Engineer: The target is UDP-3-O-[3-hydroxymyristoyl] glucosamine N-acyltransferase from Microbacteriaceae: MQKVYEDVESDAGEVTRYRKHGNGKGYVALKATAHATSEIVETAYVEPGAEIAAGVYIGAGSWIDRDAFVAAGAFIGSNVHIGRSASVGRSARIGSGSRIGDGVRVADGVRIPRDSVVQDDVLGEVARAA

The starting nanobody, numbered sequentially along its chain, is: QVQLQESGGGLVQAGGSLRLSCAAAGRTDSIFRMGWFRQAPGKEREFVGTMNLKYGITYYADSVKGRFIISRDNAKNTVYLQMNSLKPEDTAVYYCAALVPDDDGYDATDYWGQGTQVTVSS

Folding the sequences together gives this model.
């Protein structure tokens, strides 16, 4: 019988149960949702309450934090952190190595350069590099 | 590498229709998405709409939703923008864009066409 779950304990002792996403080898919390057409690459994690819409790509090592929303068609590069309750717009592109702060909204079609630290909403402008 | 060539721009009266084409050449099998942006004089380039090429799923800016339709011809690696019910505020240079994941999978590169002018007169 194949193991279908992974339990991960935080430093604070909280245990979260994950399953591997059917499109890719990334982990999706049982209390998160991810559309079957979205690719979530190995070593990426989607935390409880997060929602990954259709046609999304999430690169290796990326971390989609609690209650974050990644809208349809978005491209999330490698080693990206999408903060708690942040939202990433449809067809947005988040460059690898970037960190999107908690509650930050990134509008549809916005392109965030690699290695950016984004702490304020980006509503249709080119994001600034950190 | 991907090269993009746009065509189909021009002058059209308000309420009219126009169809833009964007032909992709080069490593077209690695394109994640193709779509359209536009830039009016004195304004920032804005998102119009894109298509995820793996699944054919389209997304549109609110300002064009219901009036513009993106489609494709996979045999020719061409993406189209059908623009209906055109308004003077749709006047802009329209750019085709393609997002291509890098070979190492770490990041992605944007490729852009030269732009094609669309002018909508009253």
């Amino acid at each position: 019988m194949q193991k279908v779950y992974e339990d991960v304990e935080s430093d604070a002792g909280e245990v979260t149960r994950y399953r591997k996403h059917g499109n890719g080898k990334g982990y999706v919390a049982l209390k998160a949702t991810a559309h079957a057409t979205s690719e979530i690459v190995e070593t990426a994690y989607v935390e409880p309450g997060a929602e990954i819409a259709a046609g999304v790509y999430i690169g290796a090592g990326s971390w989609i934090d609690r209650d974050a929303f990644v809208a349809a068609g978005a491209f999330i590069g490698s080693n990206v952190h999408i903060g708690r309750s942040a939202s990433v717009g449809r067809s947005a592109r988040i460059g690898s190595g970037s960190r999107i702060g908690d509650g930050v909204r990134v509008a549809d079609g916005v392109r965030i350069p690699r290695d950016s630290v984004v702490q304020d909403d980006v509503l249709g402008e080119v994001a600034r590099a950190a | 590498q991907v090269q993009l060539q746009e065509s189909g721009g021009g002058l059209v009266q308000a309420g009219g229709s126009l169809r833009l084409s964007c032909a992709a050449a080069g490593r077209t099998d690695s394109i994640f998405r193709m779509g359209w942006f536009r830039q009016a004089p004195g304004k920032e380039r804005e998102f119009v709409g894109t298509m995820n090429l793996k699944y054919g799923i389209t997304y549109y800016a609110d300002s064009v939703k219901g009036r513009f339709i993106i489609s494709r011809d996979n045999a020719k690696n061409t993406v189209y923008l059908q623009m209906n019910s055109l308004k003077p505020e749709d006047t802009a240079v329209y750019y085709c864009a393609a997002l291509v994941p890098d070979d190492d999978g770490y990041d992605a590169t944007d490729y852009w066409g030269q732009g094609t002018q669309v002018t909508v007169s009253s």

Analyst: Every structure and binding effect here is a computational prediction, not a measurement.

Engineer: What does P101G in the nanobody's CDR3 do?

Analyst: It is predicted to bind more weakly than the starting design. Proline rests against the target's F75, and with glycine the complex has no reliable placement. Losing that nonpolar contact and loosening the loop may both matter. The start remains the running best.

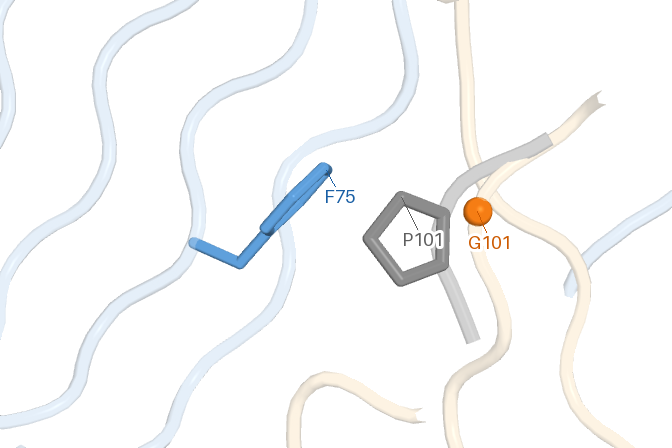
P101G beside target F75, with the old side chain gray, the new one orange and target residues blue. Here and below, any dashes link polar atoms that lie close in one sampled model; the text counts only contacts that most of the models share.

Engineer: What about R33K in CDR1 together with Y55N in CDR2?

Analyst: The calculation strongly disfavors the pair, so neither is kept. R33 hydrogen-bonds to the target's backbone at G73 and S91, while Y55 hydrogen-bonds to its N23 and leans on its T37. Both replacements are shorter, but the binding mode becomes uncertain and I can't separate their effects.

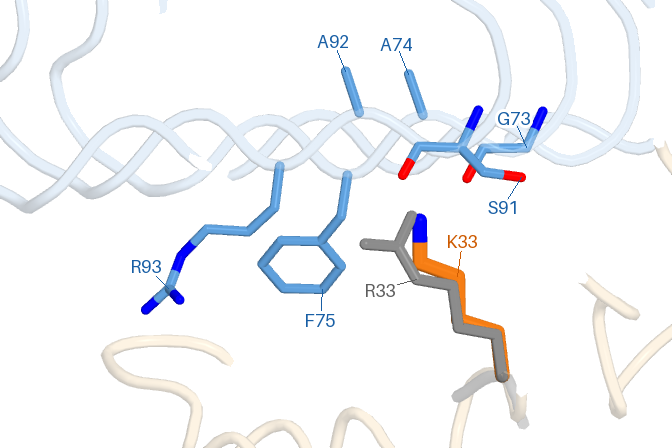
R33K, laid onto the earlier design's pose, near target G73, S91 and A92.

Engineer: And T58A in CDR2 with P101M?

Analyst: This design is predicted to bind more tightly and becomes the running best, carrying both swaps. Position 58 has no lasting target contact either way. Methionine at 101 keeps the target's F75 and also reaches Y57, plausibly because a long, flexible nonpolar chain fits against aromatic rings. Neither swap is isolated, though, and other contacts shift. The binder's K54 gains a salt bridge to target E39 and its D107 settles against target R114. Its G105 loses a hydrogen bond to target S78, and its D110 a salt bridge to target R93.

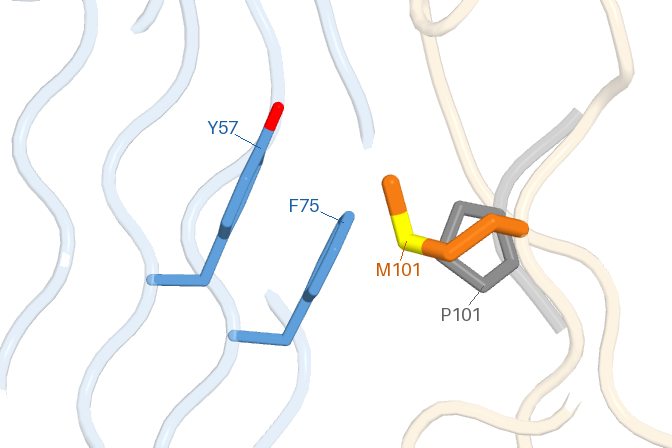
P101M beside target Y57 and F75.

Engineer: How does Y55W fare with L99N in CDR3?

Analyst: Together they are expected to hurt badly and are dropped. Tryptophan lacks the hydroxyl that tyrosine can offer the target's N23, and asparagine puts a polar group where leucine lies against the target's F75 and R93. Either could be responsible, since no dependable arrangement emerges.

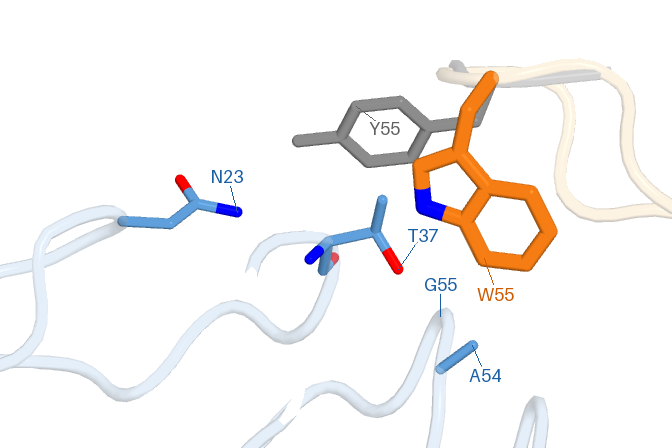
Y55W, laid onto the earlier design's pose, near target N23 and T37.

Engineer: What if the only swap is L99F?

Analyst: Predicted binding is much weaker, so leucine stays. Phenylalanine is also hydrophobic, yet the nanobody no longer docks convincingly. A flat ring may fit the target's F75 and R93 less well than leucine's branched chain.

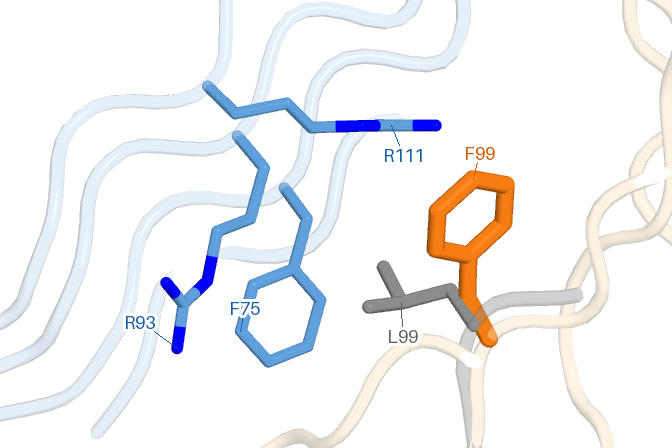
L99F, laid onto the earlier design's pose, near target F75, R93 and R111.

Engineer: What comes of A97G and D107M, both in CDR3?

Analyst: They are heavily disfavored, and the running best stands. A97 only grazes the target's R111, whereas D107 forms salt bridges with its R93 and R114 and hydrogen-bonds to its S96. Neutral methionine can't supply those salt bridges, which makes it a suspect. Glycine could also unsettle the loop's base, and the pose is too uncertain to tell.

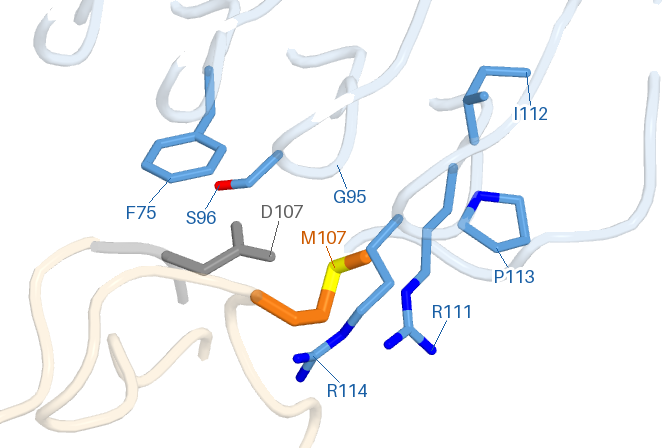
D107M near target S96, R111 and R114.

Engineer: What does N52H do in CDR2?

Analyst: It is expected to hurt, so asparagine stays. Histidine preserves the hydrogen bond to the target's G55 backbone and adds close contact with that residue. However, the binder's F37 loses touch with target G109, and the K54 bridge to target E39 goes. The larger ring may shift how the nanobody sits.

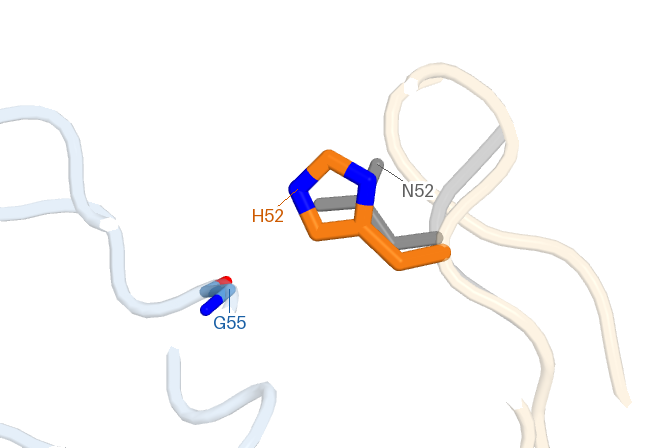
N52H beside target G55.

Engineer: How about F32L in CDR1 with A108T in CDR3?

Analyst: That design is predicted to bind far more weakly and is set aside. F32 lies against the target's Y57 and F75. A108 also touches that F75, while its backbone hydrogen-bonds to the target's R93. Leucine gives up an aromatic face and threonine adds bulk, but without a trustworthy pose I can't say which matters.

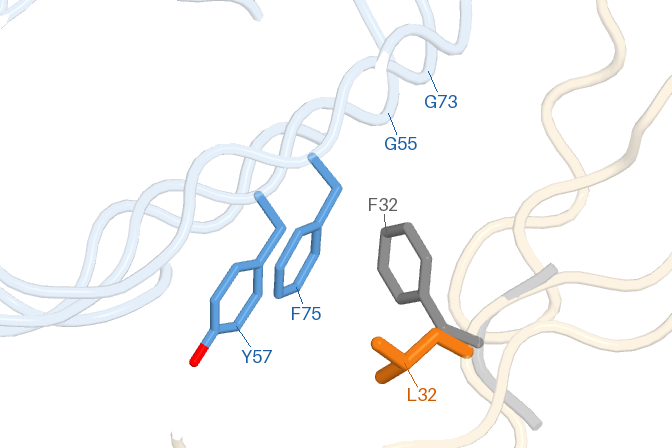
F32L near target Y57 and F75.

Engineer: And Y106L in CDR3?

Analyst: The calculation disfavors it, and tyrosine is retained. Backbone hydrogen bonds to the target's S78 and S96 survive, but leucine loses the snug contacts tyrosine makes with those serines and the target's R114. The broad ring seems to contribute something the backbone alone can't.

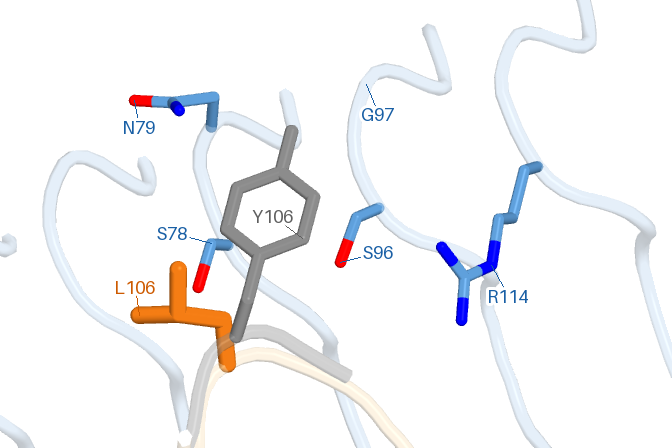
Y106L near target S78, S96 and R114.

Engineer: What happens with D110W, also in CDR3?

Analyst: It is expected to hurt a great deal and isn't kept. Aspartate sits against the target's R111 and forms a salt bridge with it. With bulky, neutral tryptophan, no clear binding mode remains. This arginine-rich patch probably prefers an opposite charge.

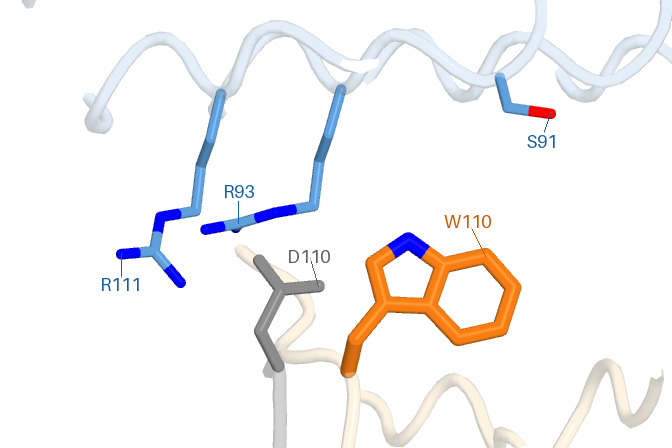
D110W near target S91, R93 and R111.

Engineer: What about D107E?

Analyst: Much weaker binding is predicted, so aspartate stays. Glutamate has the same charge, yet the complex can't be placed with confidence. Its extra carbon may push the carboxylate out of the position where aspartate engages the target's R93, R114 and S96 at once. Reach appears to matter alongside charge.

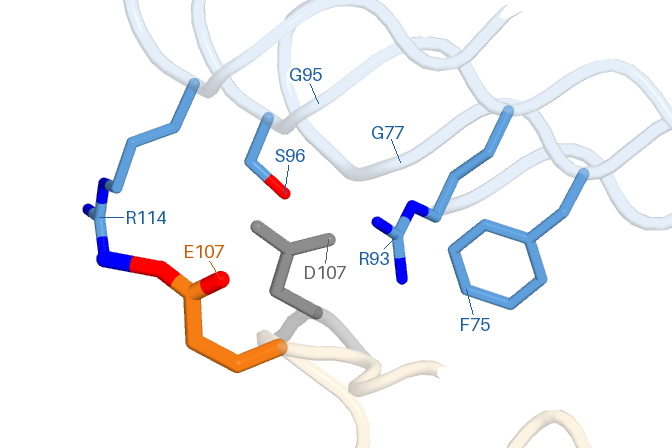
D107E near target R93, S96 and R114.

Engineer: How does Y59K in CDR2 come out?

Analyst: It is strongly disfavored and discarded. Tyrosine covers the target's A54, A72 and G73 and hydrogen-bonds to its A54 backbone. Lysine leaves the docking unresolved. Such small residues probably suit a flat ring better than a flexible, charged chain.

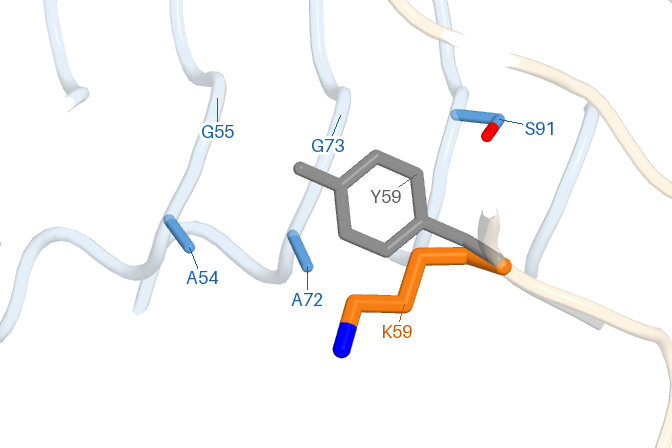
Y59K near target A54, A72 and G73.

Engineer: What does R33S do?

Analyst: It is predicted to bind much more tightly and becomes the running best. Arginine hydrogen-bonds to the target's backbone at G73, S91 and A92, but it also holds a positive charge near the target's R111. Serine makes no persistent contact. Elsewhere, the binder's K54 loses its bridge to target E39, Y106 loses contact with target R114, and D110 fits less closely against target R111.

The lost contacts don't explain the gain. My inference is that relieving repulsion, and perhaps crowding, outweighs them. That is consistent with the earlier R33K design, which keeps the charge, although Y55N confounds that comparison.

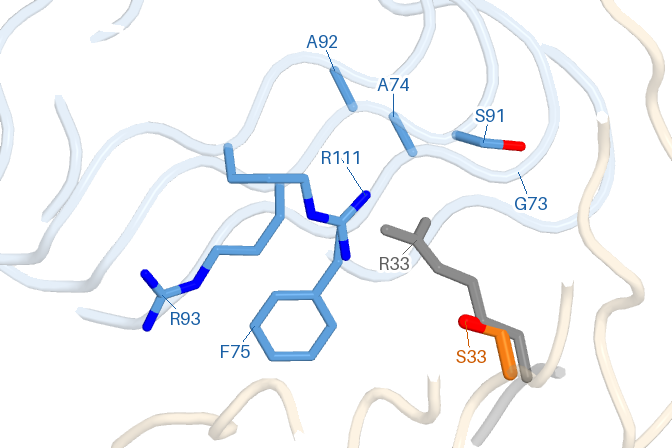
R33S near target G73, S91, A92 and R111.

Engineer: What about Y59F with L99W?

Analyst: The pair is expected to hurt, so the running best is unchanged. Phenylalanine keeps tyrosine's contacts with the target's A72 and G73 and adds its A54. Tryptophan retains the target's R93 but loses F75. The binder's I57 gains contact with target T37 and D110 regains its bridge to target R93, while F37 loses target R111. Losing F75 is a plausible cost that would fit the L99F result, but the swaps aren't separated.

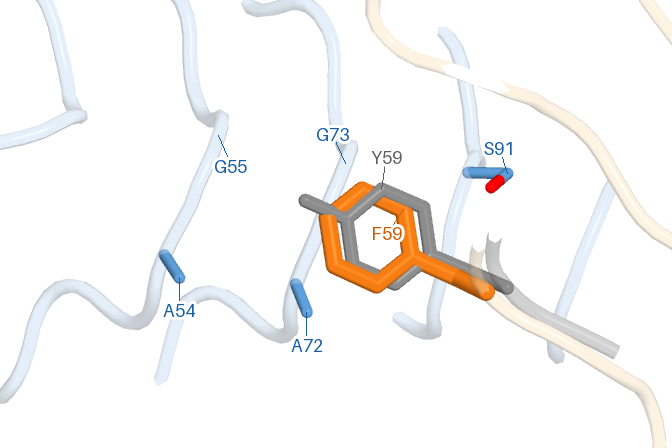
Y59F near target A54, A72 and G73.

Engineer: And N52M with D110S?

Analyst: This design is predicted to bind far more weakly, and neither swap is carried forward. Methionine touches the target's G55 but loses asparagine's hydrogen bond to its backbone. Serine replaces the salt bridge to the target's R111 with a hydrogen bond. Both polar interactions are diminished, and either change could account for the drop.

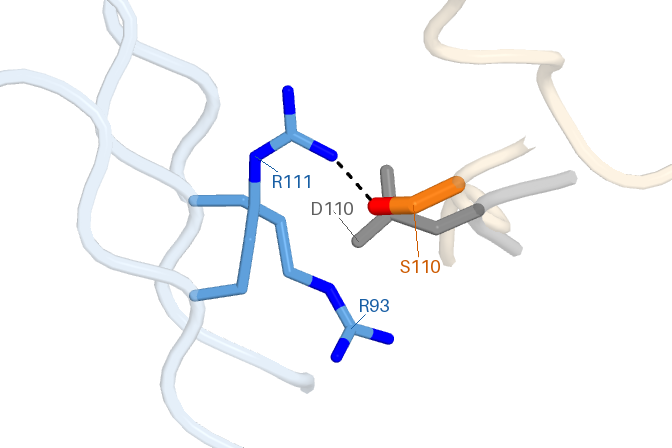
D110S near target R93 and R111.

Engineer: Which design is best overall?

Analyst: The one carrying R33S, T58A and P101M, which is predicted to bind much more tightly than the start, with a confidently modelled interface: QVQLQESGGGLVQAGGSLRLSCAAAGRTDSIFSMGWFRQAPGKEREFVGTMNLKYGIAYYADSVKGRFIISRDNAKNTVYLQMNSLKPEDTAVYYCAALVMDDDGYDATDYWGQGTQVTVSS

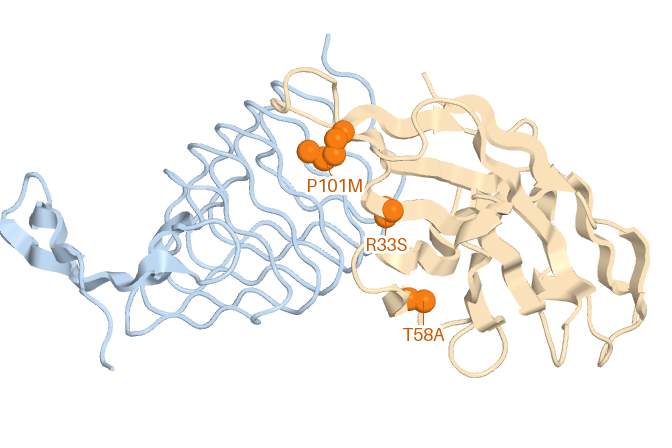
The whole final complex, with the target pale blue, the binder pale orange and side chains that differ from the start as orange spheres.

Engineer: What does this target want from a binder?

Analyst: The predictions favor well-fitted nonpolar side chains around the target's Y57 and F75, supplied by the binder's F32, L99, M101 and A108. They favor acids facing the target's arginines: D107 for R93 and R114, D110 for R111, and D102 for R114. A small, neutral residue is preferred at binder position 33, even at the cost of hydrogen bonds.

Around these, the calculations favor aromatic rings at binder positions 59 and 106 and a compact hydrogen-bonding residue at 52, with Y55 reaching the target's N23. The nanobody's framework contributes too. F37 and F47 lie against the target's G109, R45 pairs with its E125, and D62 pairs with its R90, though no swap tests these.

The predictions argue against positive charge near the target's R111. In the binder, they disfavor lengthening D107, removing the acid at 110, and placing a ring at 99, glycine at 101, histidine at 52 or lysine at 59.